The target is the bacterial ribosome maturation factor RimM.

Target sequence: MAKKQIGKIVNFFGLKGQLKVSVTSSSASERFKPGKTILIADATGQEKEYKITSLMIKNDRILAIGIEGYDDINQIQSFIGKEIYQNVRAPKGAYFYDDLIGMNVIDATGKDLGVVDHIEKMPACEYLVIGKTLYIPFLQEKFIASVDKKTKKITLTQLGTEATK

Starting minibinder: SPLTLAEAKERAKKMKFGEMLEIVRESKNKKILKEFEELQKSLIKDPEYKDDPYGQHMAKKEFLREKVVELQ

In silico complex, binder last:
Amino acid sequence: MAKKQIGKIVNFFGLKGQLKVSVTSSSASERFKPGKTILIADATGQEKEYKITSLMIKNDRILAIGIEGYDDINQIQSFIGKEIYQNVRAPKGAYFYDDLIGMNVIDATGKDLGVVDHIEKMPACEYLVIGKTLYIPFLQEKFIASVDKKTKKITLTQLGTEATK
Amino acid sequence: SPLTLAEAKERAKKMKFGEMLEIVRESKNKKILKEFEELQKSLIKDPEYKDDPYGQHMAKKEFLREKVVELQ
């Protein structure tokens, strides 16, 4: 199971204790569907599970959700500013493509090559694409030394650095 | 003025994988695109290349470089 950030609570919504959410993942209508469980960290950083009871989609980046047991604006004040996570199925060592887009790629010499623009699938492996010109095979240990979601950095191996030339 | 073969080769030596790939794709040359697809499939089955992802990447890069020179 991999934890993925799917949104951020930016404000109250309405008078019935709903939360306005800025979406940070694809498939928001499925991930925030009533009955789904989400994770929100409390002030100590400990994540707690919450069940979604309602969903209103404003657009592809903004939605409003209700949380089971929290139907009063006074109950949800501490949620403002919190990030929303969800446990999702992923093989060990696997990454969702959405997680990699926007991450900085650092080569073996410490040079910043820019951010991942998109992932391109080819027959043997996926490629990180930086701008339009840099294609790096996304093969952990061979080409990719580390992926750090907290710092949003992907570090290349020596071999991965040679692939950029 | 058109490039000589030598000039085209020198330009292609400086190109990155993505630049050459874009040129080949934008050419819309069906024969070249099919050959590239077949090369990629063959590399993942070839005993010499199947466990050599760097060699596969370099073989694709060399193919693209040759085709960019041909496309001029």

All structures here are computed, and each change is judged by the predicted quality of the interface, not by experiment.

## Charges on helices 2 and 4

Problem: What does Glu22→Lys/Arg25→Gly/Lys60→Leu do to the starting binder?

Solution: The modelled interaction gets weaker, and the variant has no reliable pose. In the parent, the best design so far, Arg25 forms a salt bridge with target Glu120, Lys60 hydrogen-bonds to target Tyr127, and Glu22 grazes target Lys132. Glycine and leucine cannot make those polar links, and a lysine at 22 may repel Lys132. The starting design remains the parent.

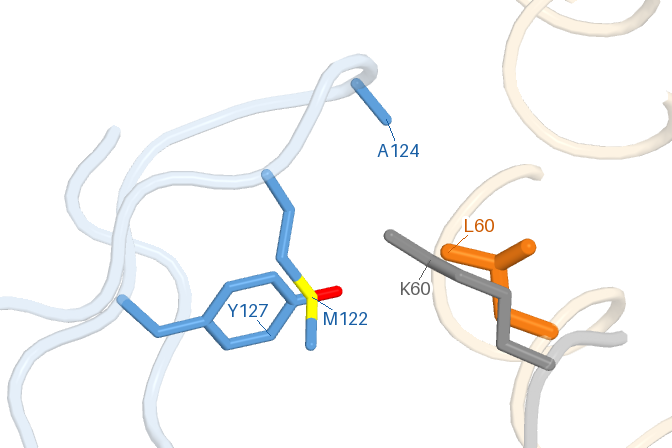
Lys60→Leu near Met122, Ala124 and Tyr127, with the old side chain gray, the new one orange and target residues blue. Each close-up shows one of several predicted models, with close polar atoms joined by dashes; only those that persist from model to model count as bonds in the text.

## Positions 40 and 60

Problem: How does the binder respond to Gln40→Leu/Lys60→Met?

Solution: Predicted binding is essentially unchanged, so the parent stays. Leu40 rests on target Pro123 as glutamine did, while Met60 gives up the hydrogen bond to target Tyr127 and only brushes it. The binder shifts, with Phe17 gaining Tyr127 and His57 losing target Ala163, among other exchanges that may cancel out.

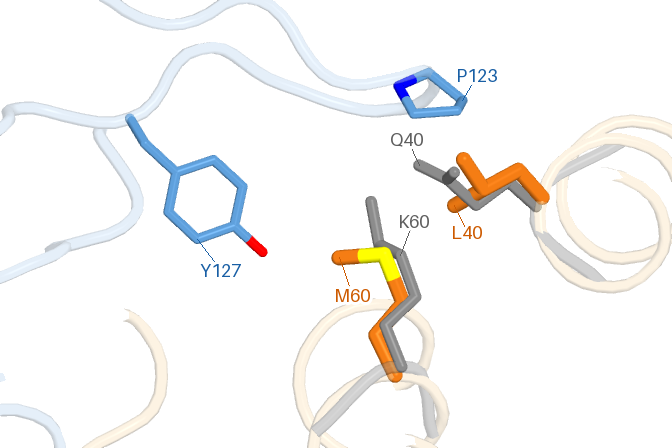
Gln40→Leu/Lys60→Met near target Pro123 and Tyr127, with the old binder laid onto the new pose.

## Aliphatic residues on helix 2

Problem: What follows from Phe17→Leu/Arg25→Val?

Solution: This is a far poorer predicted binder, and it is set aside. No dependable pose emerges. The parent's Phe17 lies against target Tyr135, and Arg25 pairs with target Glu120. Losing an aromatic face and a salt bridge together probably leaves helix 2 poorly anchored.

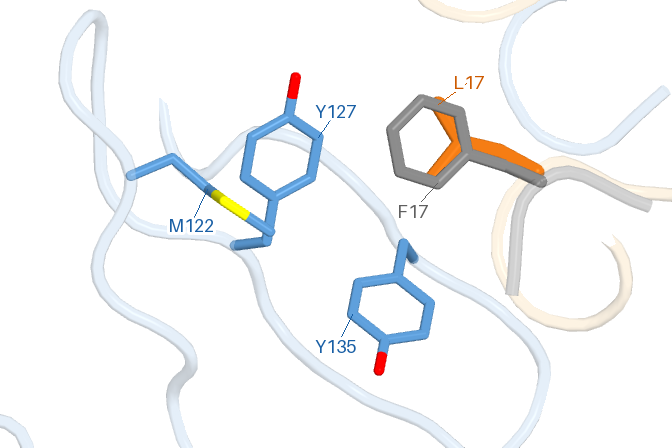
Phe17→Leu near target Met122, Tyr127 and Tyr135.

## Rings at 18 and 44

Problem: What is the effect of Gly18→Phe/Ile44→Tyr?

Solution: The pair is predicted to weaken binding sharply and is dropped. In the parent, Gly18 makes a backbone hydrogen bond with target Thr133, and Ile44 sits on target Ala124. A ring at 18 could obstruct that close approach of backbones, but the variant's placement is too uncertain to show this.

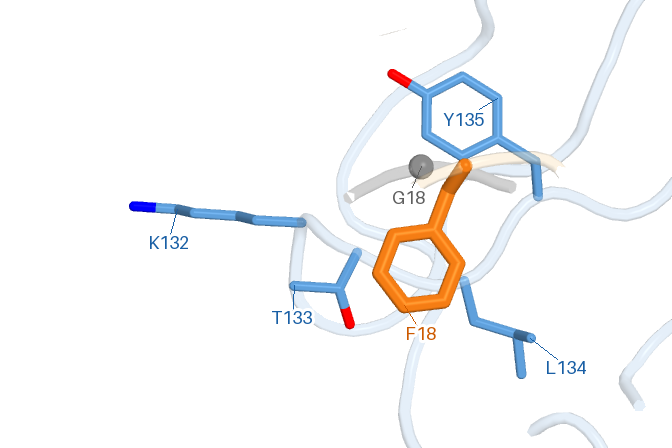
Gly18→Phe beside target Lys132, Thr133, Leu134 and Tyr135.

## Aromatics on helices 2 and 4

Problem: How does Phe17→Tyr/Gln56→Phe/Lys60→Phe compare with the parent?

Solution: It is predicted to impair binding, so the parent stands. Before the swaps, Phe17 meets target Tyr135, Gln56 skims target Ala124, and Lys60 hydrogen-bonds to target Tyr127. Afterwards the binder cannot be placed with confidence. The new rings may crowd this patch, and Phe60 cannot supply the hydrogen bond.

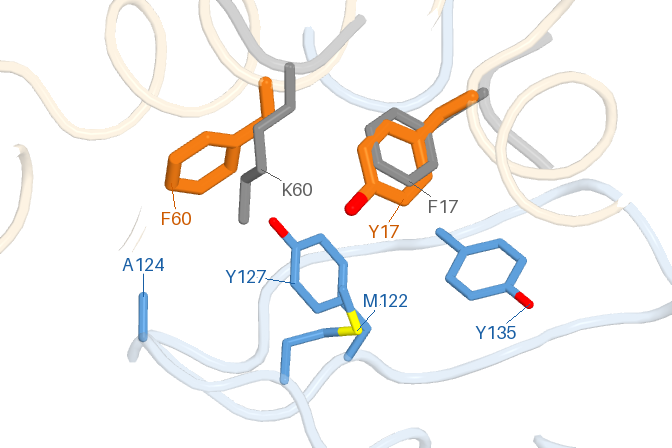
Phe17→Tyr/Lys60→Phe around target Met122, Ala124, Tyr127 and Tyr135.

## Smaller side chains at 17 and 57

Problem: What happens with Phe17→Val/His57→Ala?

Solution: The modelled interaction gets much weaker, with no trustworthy pose, and neither swap is kept. The parent's His57 hydrogen-bonds to target Tyr127 and lies among Tyr127, Pro137 and Ala163, while Phe17 covers target Tyr135. Trimming both rings likely removes too much of the surface that fits the target.

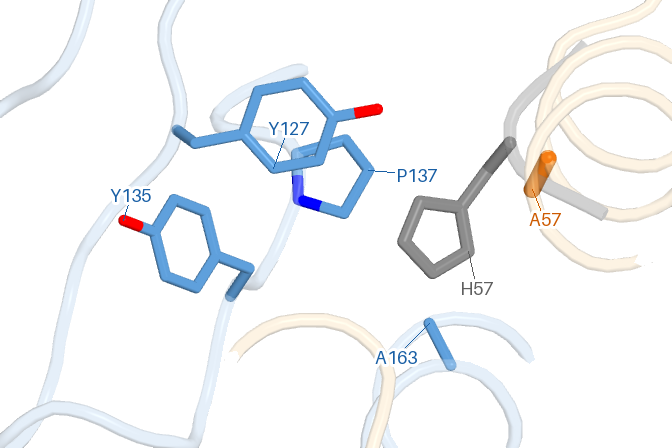
His57→Ala near target Tyr127, Tyr135, Pro137 and Ala163, with the variant laid onto the parent's pose.

## Nonpolar residues on helices 3 and 4

Problem: What comes of Ile44→Leu/Tyr54→Phe/Lys60→Met?

Solution: The modelled interaction gets stronger, and this variant becomes the parent. Leu44 keeps target Ala124, and Phe54 keeps target Phe143, Leu159 and Glu162 without a hydroxyl. Met60 trades the hydrogen bond for packing against target Ala124 and Tyr127. Binder Phe36 now reaches target Met122, and Gln40 hydrogen-bonds to the backbone of Ala124. A closer fit on this largely nonpolar patch may explain the gain, though no single swap can be credited.

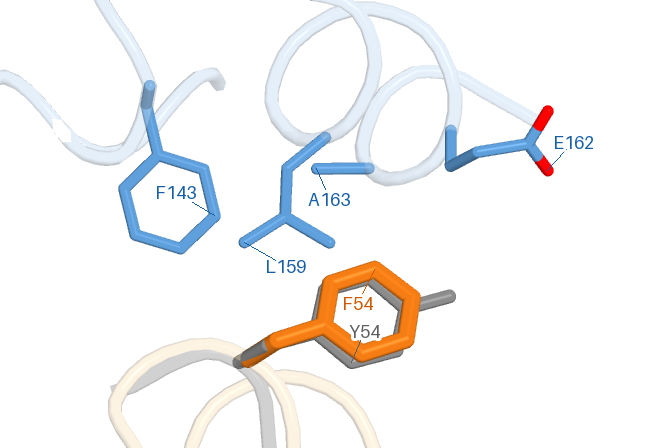
Tyr54→Phe among target Phe143, Leu159, Glu162 and Ala163.

## Around the start of helix 2

Problem: Where does Lys16→Asn/Leu21→Val leave the design?

Solution: It is predicted to strengthen binding greatly, and both swaps carry forward. Loop residue Lys16 hardly reached target Thr164, whereas Asn16 rests against target Lys165, possibly easing repulsion between lysines. Val21 keeps target Tyr135, and binder Glu22 gains a hydrogen bond to it. The backbone bond with target Thr133 passes from Gly18 to Glu19, suggesting that the shorter side chains let helix 2 reseat. The gain comes despite His57 losing its hold on target Tyr127.

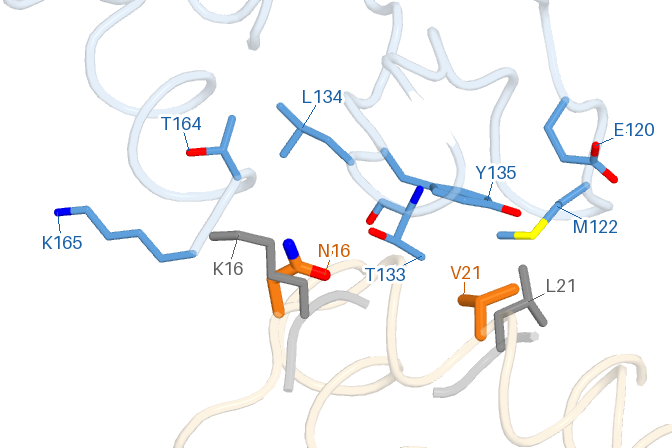
Lys16→Asn/Leu21→Val with target Glu120, Met122, Thr133, Tyr135, Thr164 and Lys165.

## Positions 20 and 56

Problem: What does Met20→Leu/Gln56→Ile change?

Solution: The result is a better predicted binder and the new parent. Neither old residue has a steady target contact; Leu20 still has none, and Ile56 just grazes target Ala124. Elsewhere, Val21 gains target Met122 and Phe54 gains target Ala163. The benefit may be indirect, since the swapped residues' own contacts do not explain it.

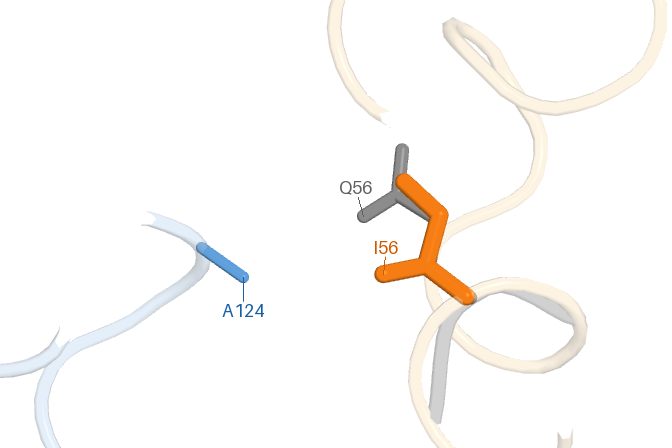
Gln56→Ile beside target Ala124.

## Swaps on helices 2 and 3

Problem: How does Arg25→Ile/Gln40→His/Leu44→Tyr fare?

Solution: Predicted binding weakens greatly, and the parent is retained. His40 preserves glutamine's contacts and adds a hydrogen bond to target Tyr127, while Tyr44 extends beyond target Ala124 to Cys125 and Leu139. However, Ile25 loses arginine's salt bridge with target Glu120 and hydrogen bond to target Tyr135, and binder Phe17 leaves Tyr135 too. The additions on helix 3 apparently cannot offset a loosened helix 2.

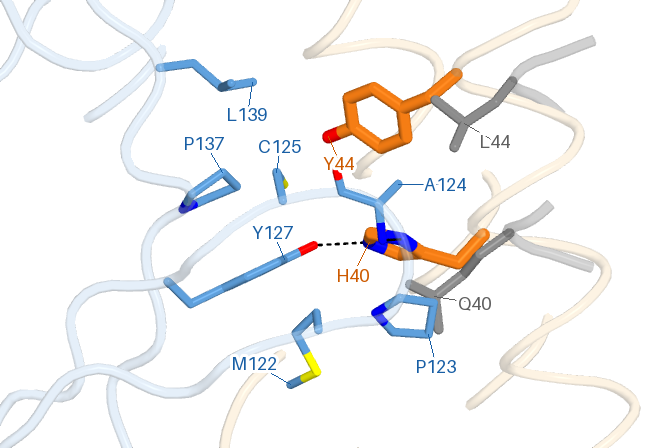
Gln40→His/Leu44→Tyr near target Pro123, Ala124, Cys125, Tyr127 and Leu139.

## Positions 40 and 57

Problem: What is the result of Gln40→Leu/His57→Tyr?

Solution: The pair is predicted to impair binding severely and goes no further. The parent's Gln40 and His57 hydrogen-bond to the target backbone at Ala124 and Ala163, respectively. Leucine cannot make such a bond, and tyrosine may be too long, though no credible pose shows it. Leu40 was tolerated in an earlier variant, but its parent lacked the bond to Ala124.

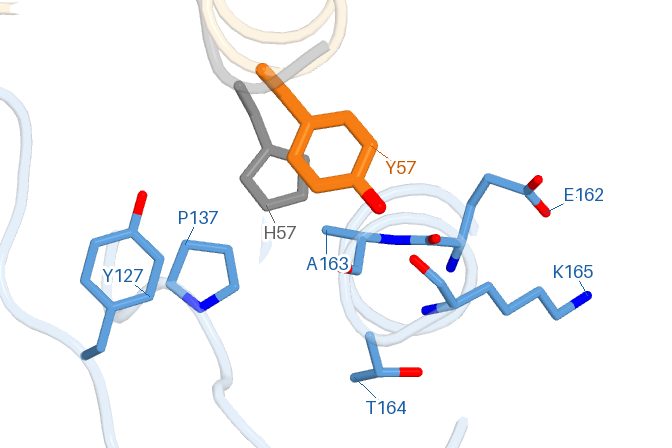
His57→Tyr near target Tyr127, Pro137, Ala163 and Lys165, with the variant laid onto the parent's pose.

## Amides at 17 and 19, methionine at 44

Problem: What does Phe17→Asn/Glu19→Gln/Leu44→Met do?

Solution: It makes a much poorer predicted binder, with no settled pose, and is discarded. In the parent, Phe17 touches target Tyr127 and Tyr135, Glu19 lies against target Thr133, and Leu44 meets target Ala124. The swaps at 19 and 44 are chemically mild, so replacing the ring at 17 with a small polar group is the likeliest cause, although it is not isolated.

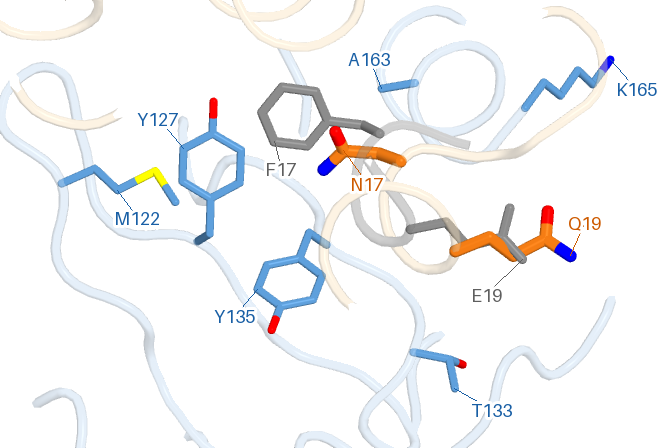
Phe17→Asn/Glu19→Gln near target Tyr127, Thr133 and Tyr135.

## Positions 22 and 53

Problem: How does Glu22→Trp/Pro53→Val affect the design?

Solution: The modelled interaction gets weaker, leaving the parent in place. Trp22 touches target Lys132 and Thr133 but loses glutamate's hydrogen bond to target Tyr135. On helix 4, Val53 keeps target Leu139 and Phe143 but loses Lys142. Binder His57 and Met60 regain target Tyr127, which seems insufficient compensation.

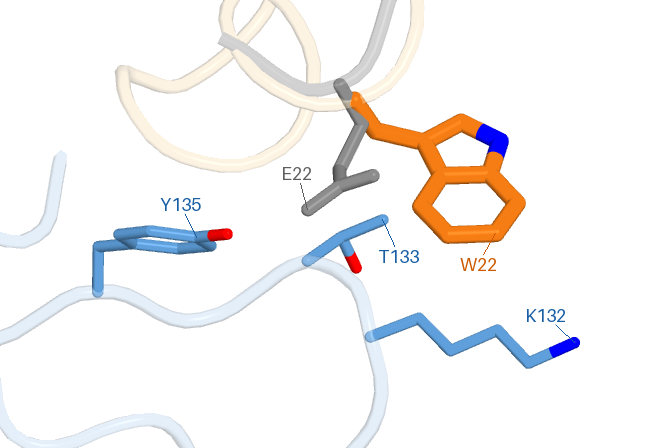
Glu22→Trp beside target Lys132, Thr133 and Tyr135.

## A charge reversal and a hydroxyl

Problem: What happens under Glu19→Lys/Phe36→Tyr?

Solution: Predicted binding suffers heavily, and the variant is not kept. Its position on the target is unresolved. The parent's Glu19 holds target Thr133 through packing and a backbone hydrogen bond, and Phe36 rests on target Met122. Lysine could still form that bond, so its charge near the target's lysines, or a hydroxyl beside nonpolar Met122, may be the trouble.

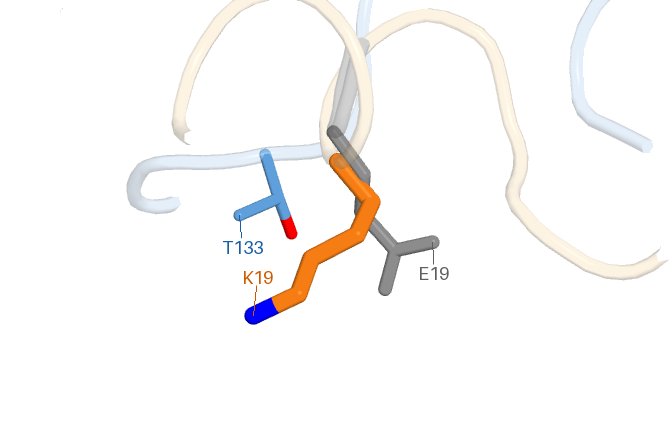
Glu19→Lys next to target Thr133.

## Positions 25 and 57

Problem: What follows from Arg25→Tyr/His57→Leu?

Solution: The modelled interaction gets far weaker, so the parent continues. No convincing pose is found. Tyrosine lacks the charge with which Arg25 pairs with target Glu120, and leucine cannot copy the hydrogen bond from His57 to the backbone of target Ala163. Nonpolar bulk seems a poor substitute for these polar links.

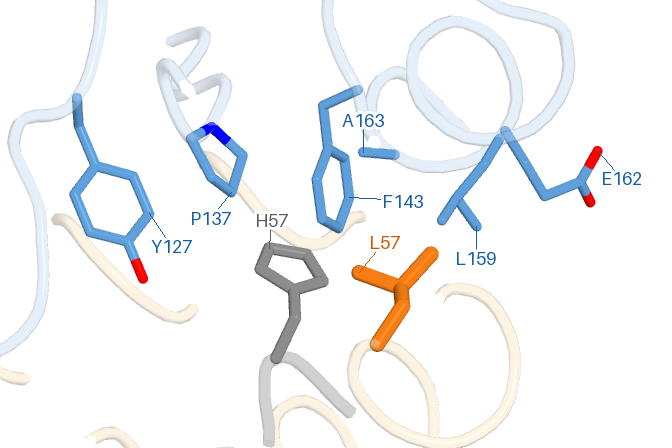
His57→Leu among target Tyr127, Pro137, Phe143, Leu159, Glu162 and Ala163.

## Positions 17, 37 and 61

Problem: How does Phe17→Tyr/Glu37→Lys/Lys61→Met turn out?

Solution: It is predicted to weaken binding substantially and is left behind. Tyr17 still meets target Tyr127 and Tyr135, but Lys37 loses glutamate's contact with target Pro123, and Met61 loses lysine's hydrogen bond to the backbone of target Lys165. Binder Asn16, Glu19 and Val21 also shed contacts. These losses probably outweigh the new packing by Leu44, Phe54 and Ile56.

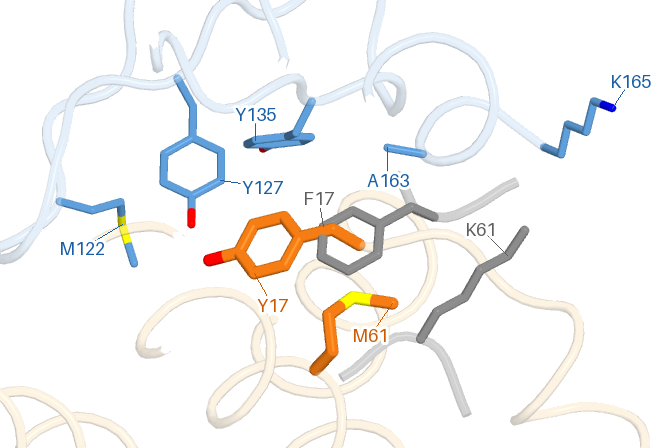
Phe17→Tyr/Lys61→Met near target Tyr127, Tyr135, Ala163 and Lys165.

## Positions 17 and 44

Problem: What is the effect of Phe17→Met/Leu44→Tyr?

Solution: This is a far poorer predicted binder, and the parent holds. Met17 keeps both target tyrosines, and Tyr44 adds target Cys125 to Ala124. Although helix 3 gains other contacts, Asn16 leaves target Lys165, Val21 leaves target Met122, and Glu19 stops packing against target Thr133. Keeping the same partners at 17 is apparently not enough when the surrounding fit changes.

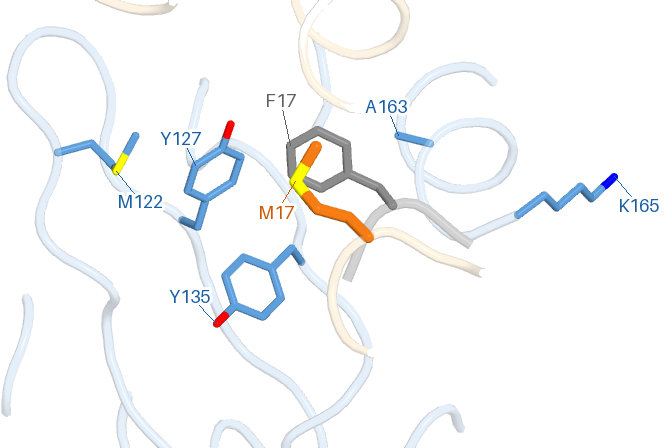
Phe17→Met near target Met122, Tyr127 and Tyr135.

## Glycine and alanines

Problem: What does Asn16→Gly/Glu38→Ala/Leu44→Ala do?

Solution: It is predicted to impair binding and is not adopted. Gly16 scarcely reaches target Lys165, Ala44 no longer holds target Ala124, and binder Glu22 slips off target Thr133. Position 38 has no steady target contact either way, so the lost packing at 16 and 44 is the likelier explanation.

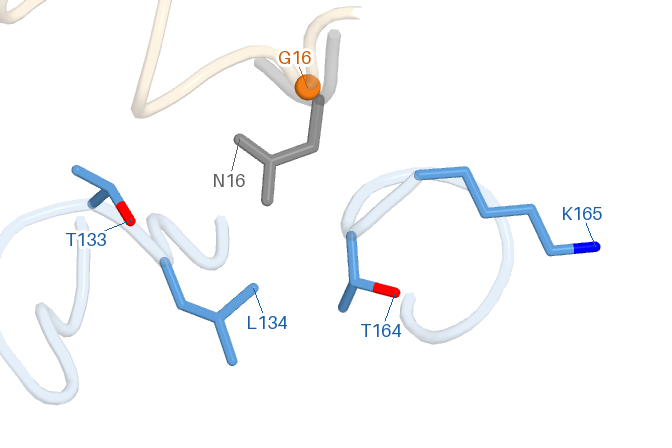
Asn16→Gly near target Thr133, Leu134, Thr164 and Lys165.

## What RimM asks of a binder

The best design carries Lys16→Asn/Met20→Leu/Leu21→Val/Ile44→Leu/Tyr54→Phe/Gln56→Ile/Lys60→Met. It is a far better predicted binder than the start, with a confidently modelled interface.

Final sequence: SPLTLAEAKERAKKMNFGELVEIVRESKNKKILKEFEELQKSLLKDPEYKDDPFGIHMAMKEFLREKVVELQ

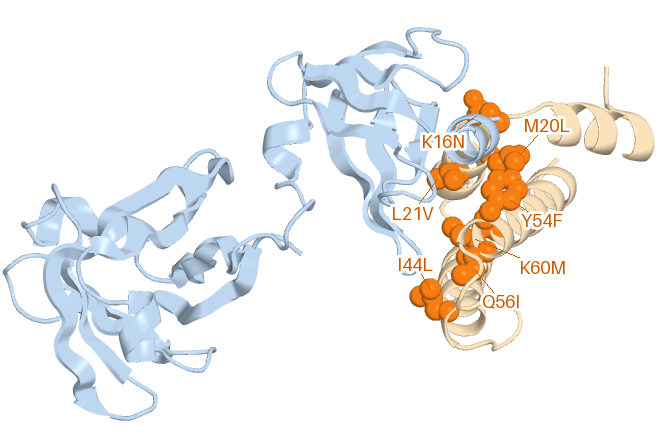
The final complex, with the target pale blue, the binder pale orange and side chains that differ from the start as orange spheres.

Because swaps always came in groups, preferences at single positions are inferences. On and just before helix 2, the predictions favor Asn16 against target Lys165, Phe17 against target Tyr127 and Tyr135, and a compact Val21 against target Met122 and Tyr135. Binder Glu19 holds the backbone of target Thr133, Glu22 hydrogen-bonds to Tyr135, and Arg25 supplies the positive charge for target Glu120.

Along the target's Met122 to Ala124 stretch, they favor nonpolar Phe36, Leu44 and Met60, with Gln40 bonding to the backbone. Helix 4 sets Pro53 and Phe54 on the hydrophobic patch formed by target Leu139, Phe143 and Leu159, while polar His57 and Lys61 bond to the target backbone at Ala163 and Lys165.

The predictions argue against replacing Phe17, Arg25 or His57, or putting tyrosine at 44, since every variant that does so is a poorer predicted binder. They also discourage reversing the charges at 19, 22 or 37, and trading polar links for extra bulk.